The target is a molybdopterin-binding protein from Actinomycetota, possibly just one domain of it: MPCFRIAEAARILGVSDDSLRRWAEAGKVELYRDDAGRKVVDGVELARVAREIVPAETALPMPRESARNHFPGIVVGVRRDPVMAQVEIQAGPHRVVSLLSAEAVDELGLEVGVAAIASVKATNVVVDLPEPWS

Our starting design is a 91-residue minibinder: SETYRLTMIFRAEDGERYIIQAEAVIDERGRVTVVDGLLSRADRPGEPIDGRIVVVQFKAESLEDAVDMAVRLVRIFTGLPVRLLSVRLEQ

A model of the two together, with the target as the first chain:
């Protein structure tokens, strides 16, 4: 199971390091120590924190995006059939659902608790107008 | 290869309609790469569904295969039987 240092976990969740440390001190987040003695959170626990704690604790404002919409995230759900799949990712304040092939899920090793990069095209809520596509 | 705007409309068994708007890159052999796709409710195109941004991307062996894969994806997302209503390609 992947493990994340506090700073990396906080970046994935879109919260401050201090918030994550306070939650851990309050018993809301389980931490371990790695071989270097650093505090880490495992990916399954991080997925739980993303689903349960972050919404309850008021999310911080989204940092301004300077990279081309590549956000570290964590897989919080997977549903699939033999051919196609749905993977749900928390990437900072954004909840993203990716619909992709089952083969891609297998090749990338996607399961709950795995780190993944959500690539979301900047903006593009395109409201289609009444004219049809041609 | 050629790049198209791909629009597909679906109806789920509960009567709700969905739309996928994507780019389709079709190579010389007819293989299709669907990228930058977004699934939304058809009466609210481009908008998140229940607060979730739903993106679509996959590779298919043909346009027909791509349509079949898209129907499967909407069935997985909705948890309901889904049928295709229309497909449009625009260059």
């Amino acid at each position: 199971m992947p493990c994340f240092r506090i700073a990396e976990a906080a970046r994935i969740l879109g919260v401050s390091d201090d918030s994550l440390r306070r939650w851990a001190e309050a018993g809301k987040v389980e931490l371990y120590r790695d071989d270097a003695g650093r505090k880490v959170v495992d990916g399954v626990e991080l997925a739980r924190v993303a689903r349960e704690i972050v919404p309850a604790e008021t999310a911080l404002p989204m940092p301004r995006e300077s990279a081309r919409n590549h956000f570290p995230g964590i897989v919080v759900g997977v549903r699939r059939d033999p051919v196609m799949a749905q993977v749900e990712i928390q990437a900072g304040p954004h909840r993203v659902v990716s619909l992709l092939s089952a083969e891609a899920v297998d090749e990338l090793g996607l399961e709950v608790g795995v780190a993944a990069i959500a690539s979301v095209k900047a903006t593009n809520v395109v409201v289609d107008l009444p004219e049809p596509w041609s | 290869s050629e790049t198209y705007r791909l629009t597909m409309i679906f109806r789920a068994e509960d009567g709700e309609r969905y739309i996928i708007q994507a780019e389709a890159v079709i190579d010389e052999r007819g293989r299709v790469t669907v990228v930058d796709g977004l699934l939304s409710r058809a009466d609210r195109p481009g908008e998140p569904i229940d607060g979730r941004i739903v993106v679509v991307q996959f590779k298919a062996e043909s346009l027909e295969d791509a349509v079949d894969m898209a129907v499967r994806l909407v069935r997985i997302f909705t948890g309901l039987p889904v049928r295709l209503l229309s497909v449009r390609l625009e260059q």

Every structure and every effect on binding that follows is computed, not measured.

Let's begin with the site. The binder's fifth strand lies alongside a target strand, forming backbone hydrogen bonds with target R95, V97 and L99. The binder's helix covers a neighbouring hydrophobic patch of target V83, M84, V97 and L99. At the rim, binder R72 and D36 form salt bridges with target D81 and K121, respectively.

## Variant 1: Q21E

We start with Q21E, on the binder's second strand, and predicted affinity is essentially unchanged. Neither glutamine nor glutamate makes steady contact with the target, so the added charge presumably has little to act on. The starting design remains the running best.

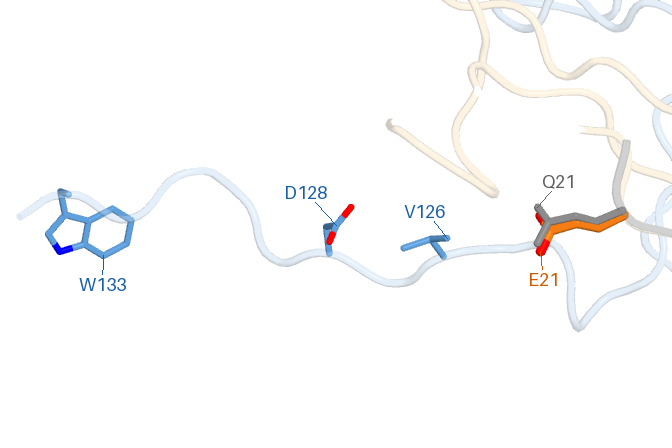
Q21E near target V126, D128 and W133, with the old side chain in gray, the new one in orange and target residues in blue. Throughout, dashed lines are the polar contacts of just the one model drawn; only those that persist from model to model count as bonds in the text.

## Variant 2: R52Q, R72H, L73F

Together, R52Q, R72H and L73F are predicted to bind far worse, and are dropped. Beforehand, binder loop residue R52 rests against target R95 and V97, while on the helix R72 pairs with target D81 and L73 meets target M84 and L99. The variant cannot be placed reliably on the target. A lost charge pair or crowding by phenylalanine could be responsible, but we cannot separate the substitutions.

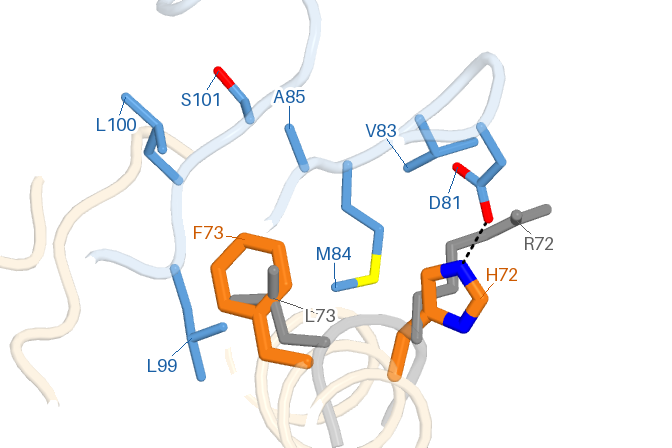
L73F and R72H, with target D81, V83, M84 and L99.

## Variant 3: R5Y, T7L, F77Q

The combination of R5Y, T7L and F77Q scores below the running best. Binder R5 and T7, on the first strand, have no steady target partner, whereas F77 on the helix lies against target V97 and L99. Putting polar glutamine on that hydrophobic surface is a plausible cost, though the new complex is too uncertain to confirm it.

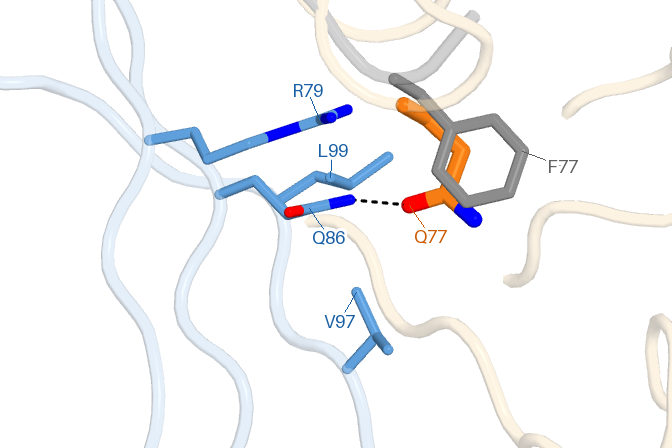
F77Q, with target R79, Q86, V97 and L99.

## Variant 4: E47R, R72I, E90S

E47R, R72I and E90S are predicted to be tolerated. Binder I72 still touches target M84 but cannot form arginine's salt bridge to target D81, and position 90 stays out of contact. Meanwhile, binder loop residue R47 pairs with target D128, binder E23 picks up target K121, and binder D36 switches to target R68. Gains and losses may cancel, and we keep the starting design.

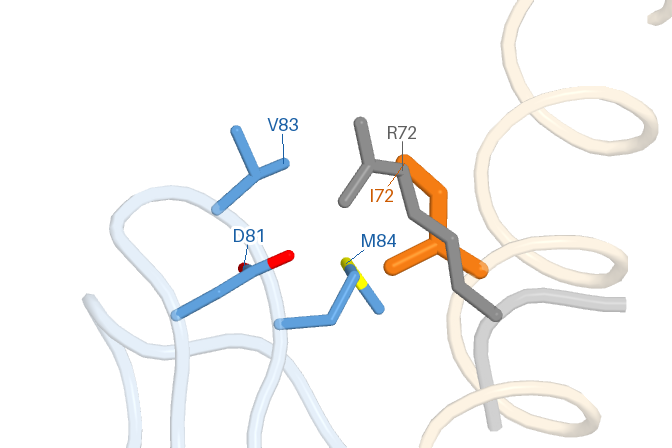
R72I, with target D81, V83 and M84.

## Variant 5: V55W, E90H

With V55W and E90H, predicted affinity is lower. Binder V55 sits in the middle of the paired strand, against target S98, while E90 on the sixth strand has no steady contact. Tryptophan may be too bulky to let the strands meet, but without a dependable structure that remains an inference. Neither substitution is kept.

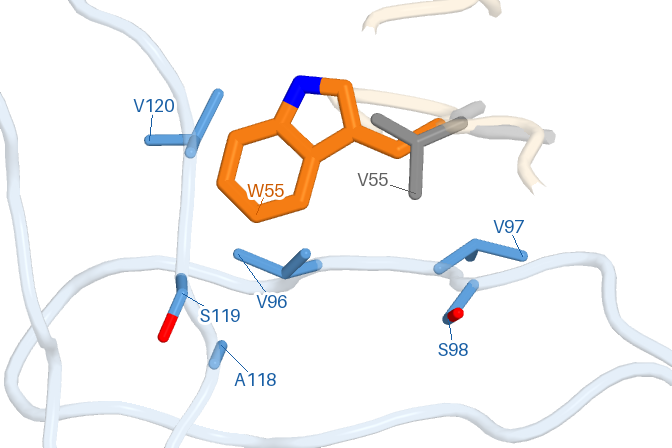
V55W, with target V96, V97, S98 and V120.

## Variant 6: R52K, V55T

The variant carrying R52K and V55T is predicted to bind more tightly. Binder K52 stays against target R95 and V97 and adds a salt bridge to target E88. Threonine, about valine's size but bearing a hydroxyl, preserves the strand pairing and adds a hydrogen bond to the backbone of target V97. Binder Q57 also gains hydrogen bonds to target S98 and L99. Either substitution could be responsible, and both enter the running best.

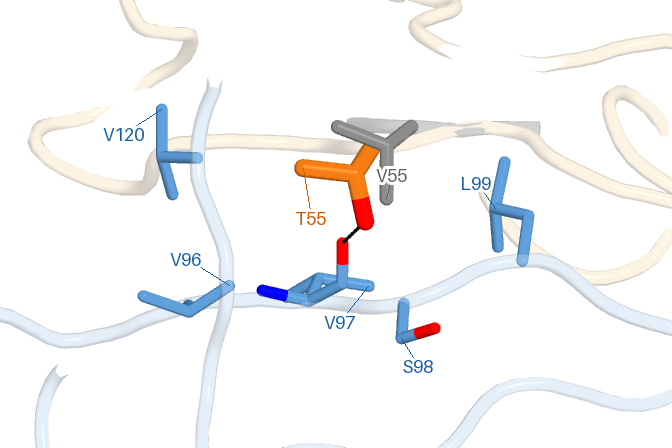
V55T, with target V97, S98 and L99.

## Variant 7: K52N, Q57Y

K52N with Q57Y scores about level with the running best, which stays as it is. Asparagine loses the salt bridge to target E88. Tyrosine loses glutamine's side-chain hydrogen bonds but keeps the backbone pairing with target L99. Perhaps those polar contacts are worth little, or perhaps new packing, such as binder L39 against target L99, compensates.

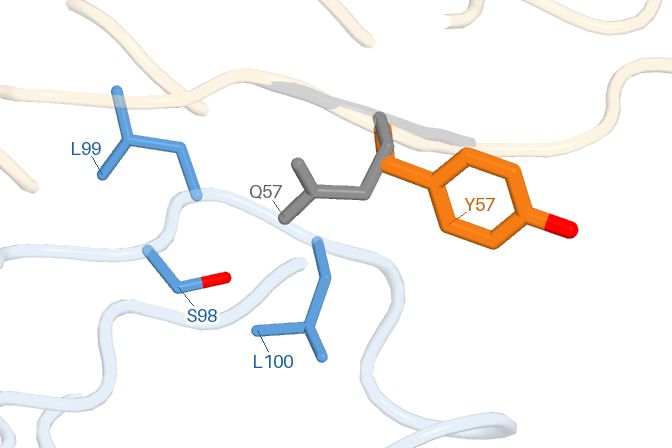
Q57Y, with target S98, L99 and L100.

## Variant 8: R41K, K52A, R83T

Predicted affinity is higher with R41K, K52A and R83T, and all three are carried forward. Binder strand positions 41 and 83 make no steady target contact before or after. Alanine gives up target E88 and V97 but still touches R95. Elsewhere, binder D50 gains a backbone hydrogen bond to target R95, and binder L39 and I76 reach target L99 and R80, respectively. A smaller side chain may let the loop settle, though we cannot credit alanine alone.

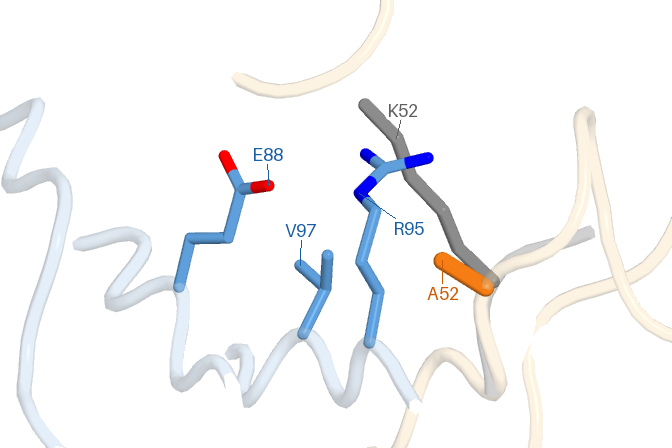
K52A, with target E88, R95 and V97.

## Variant 9: L73A

On its own, L73A is predicted to bind better, and it joins the running best. Leucine on the binder's helix touches target M84 and L99, whereas alanine touches only L99. Binder L39 loses its contact too, so the contacts do not explain the gain. One possibility is that a small residue lets the helix sit more comfortably, which would also fit the poor result for the variant containing L73F.

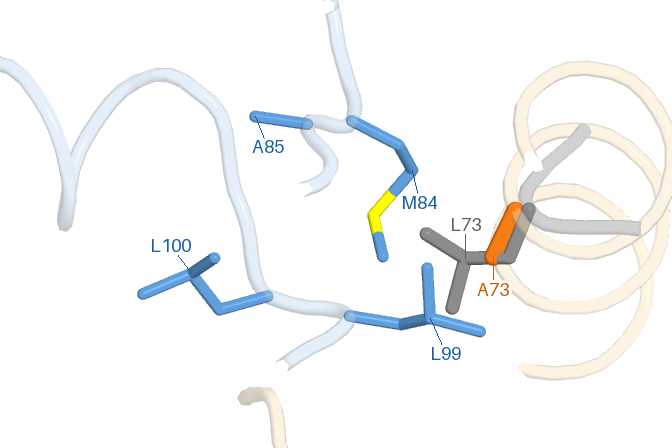
L73A, with target M84, A85 and L99.

## Variant 10: I76F

One helical turn along, I76F is predicted to be severely damaging. The ring keeps isoleucine's contacts with target R79, R80, D81 and M84, and reaches target A85 and Q86 as well. But binder Q57 loses its side-chain hydrogen bonds, and binder F58 leaves target M84. The larger residue may be levering the rest of the interface out of position, so we keep isoleucine.

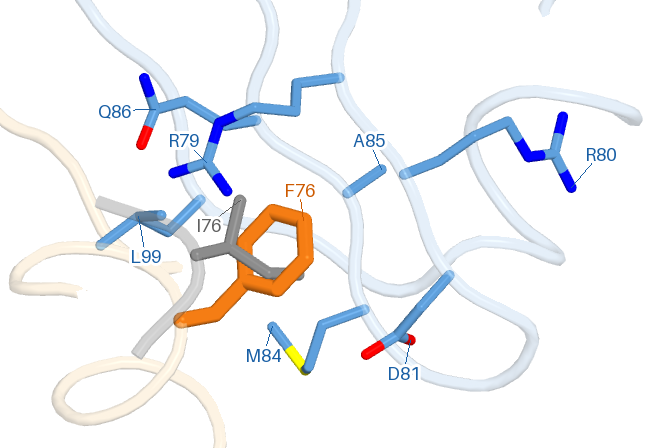
I76F, with target R79, M84, A85 and Q86.

## Variant 11: D36E, M69K

D36E and M69K leave predicted affinity much the same, and are not adopted. In the binder's loop, the longer acid pairs with target K121 instead of R68. On the helix, lysine lies against target V83 and M84 as methionine does, probably using the hydrocarbon part of its side chain.

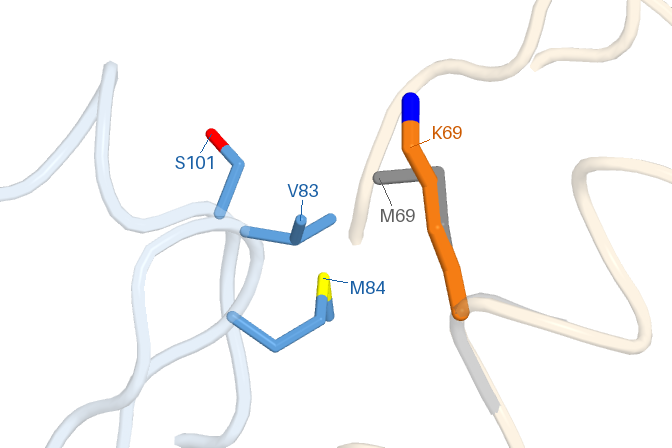
M69K, with target V83, M84 and S101.

## Variant 12: E61D

E61D is predicted to be neutral. It shortens a side chain in a binder loop while preserving its charge, and neither version engages the target steadily. The running best is unchanged.

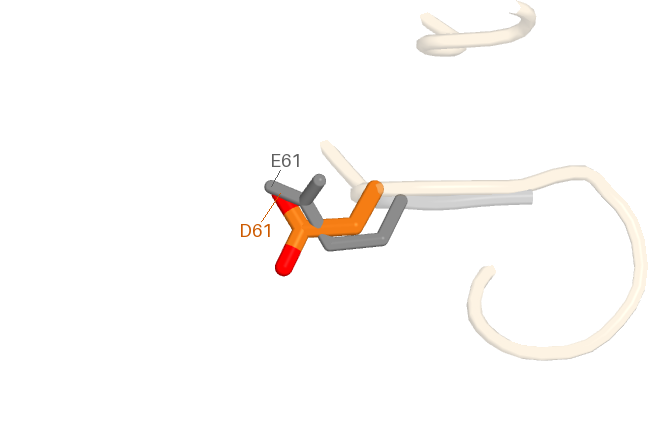
E61D, with no target residue close enough to be drawn.

## Variant 13: I53D

With I53D, the design is predicted to bind far more weakly. This binder strand position keeps its backbone hydrogen bonds to target R95 and V97, but the side chain no longer meets target V120. The likely cost is trading hydrophobic contact for a charge that prefers water. Isoleucine stays.

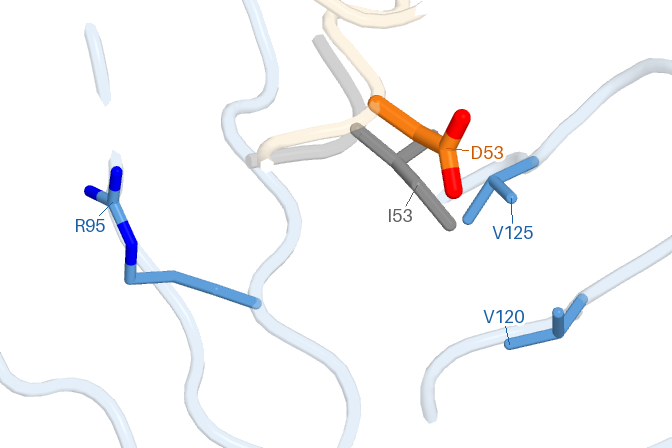
I53D, with target R95, V120 and V125.

## Variant 14: T55P, M69Y, I76H

The set T55P, M69Y and I76H scores far below the running best, and no trustworthy arrangement of the complex emerges. Binder T55 pairs with target V97 and L99 through its backbone, and proline lacks the amide hydrogen needed to do the same. The other substitutions put rings where binder M69 and I76 meet target M84. Any of the three could contribute.

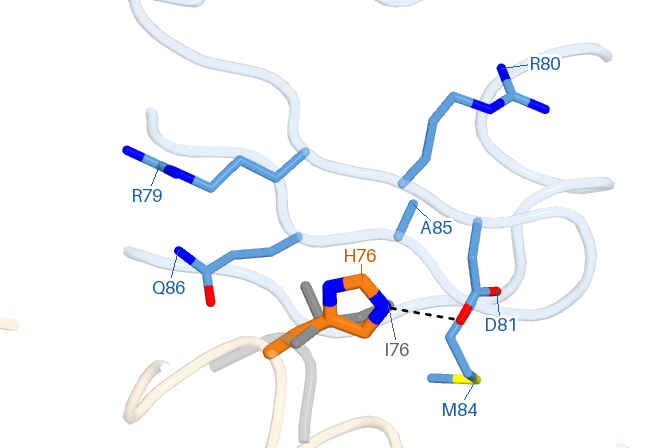
I76H, with target R79, R80, D81 and M84.

## Variant 15: T55V, M69V, R72D

Predicted affinity is much lower with T55V, M69V and R72D, so none is kept. At binder position 72, a salt bridge to target D81 gives way to two neighbouring negative charges, and binder E47 likewise ends up near target D128. Binder V55 maintains the strand pairing, but V69 loses target V83 and binder Q57 loses its side-chain hydrogen bonds. Since the variant containing R72I is tolerated, repulsion seems a likelier explanation than the missing bridge alone, though nothing isolates it.

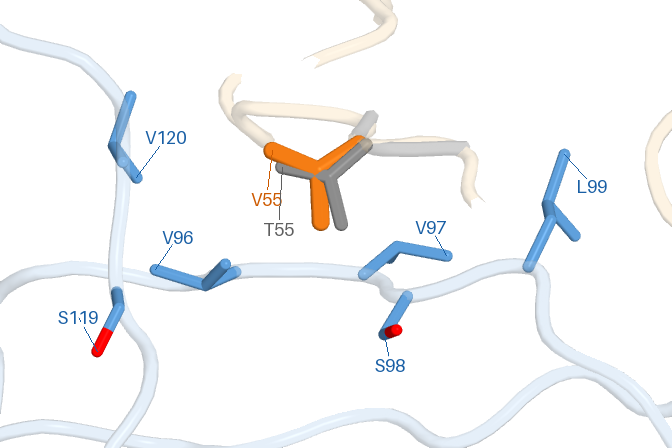
T55V, with target V97, S98, L99 and V120.

## Variant 16: D50H

D50H makes no appreciable difference to predicted binding, and is not carried forward. In the binder's loop, aspartate has a backbone hydrogen bond to target R95, which histidine only grazes. Binder I53 also loses its backbone pairing with target R95, suggesting that this end of the strand can loosen at little cost.

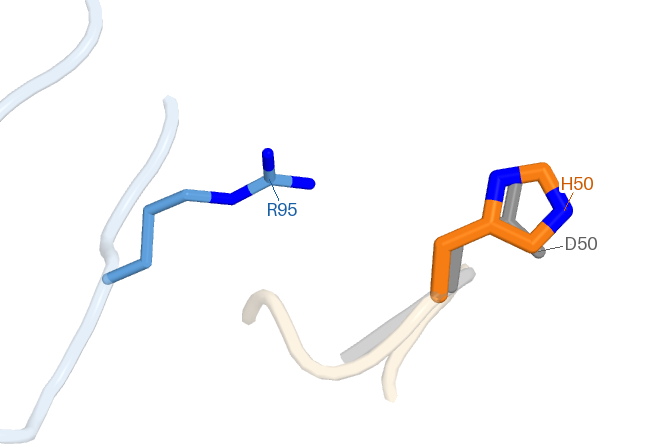
D50H, with target R95.

## What this target wants

The overall best is variant 9, which carries R41K, R52A, V55T, L73A and R83T. It is predicted to bind far better than the starting design, with a confidently modelled interface.

Here is its sequence: SETYRLTMIFRAEDGERYIIQAEAVIDERGRVTVVDGLLSKADRPGEPIDGAIVTVQFKAESLEDAVDMAVRAVRIFTGLPVTLLSVRLEQ

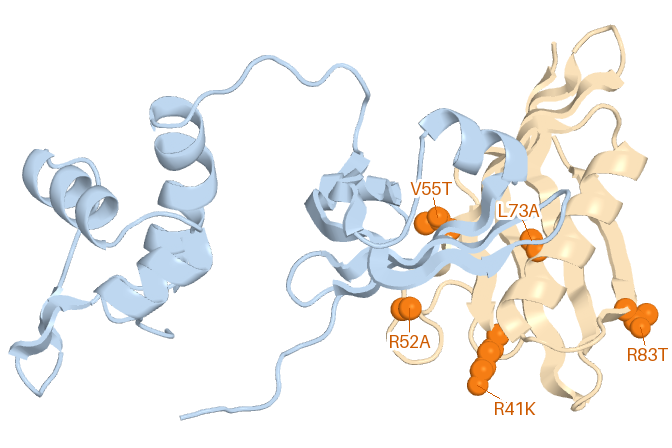
The whole final complex, with the target in pale blue, the binder in pale orange and side chains that differ from the start as orange spheres.

So what should we take away? The predictions favor a binder strand, positions 53 to 57, paired with the backbone of target R95, V97 and L99. They favor hydrophobic isoleucine at 53 against target V120, and a compact residue such as threonine at 55. Binder V54, V56, F58 and F77 cover the patch formed by target M84, V97 and L99, although none is tested alone.

On the binder's helix, they favor alanine over leucine at 73 and isoleucine over phenylalanine at 76, with arginine at 72 complementing target D81. Binder positions 36, 50 and 52 look more forgiving, and 69 accepts lysine as well as methionine.

The clearest predicted liabilities are aspartate at 53 and phenylalanine at 76. Combined substitutions also caution against proline or tryptophan at 55, an acid at 72, added bulk at 73 and a polar residue at 77. Overall, the predictions favor an intact strand pairing and hydrophobic side chains sized to fit, even when that means touching less of the target.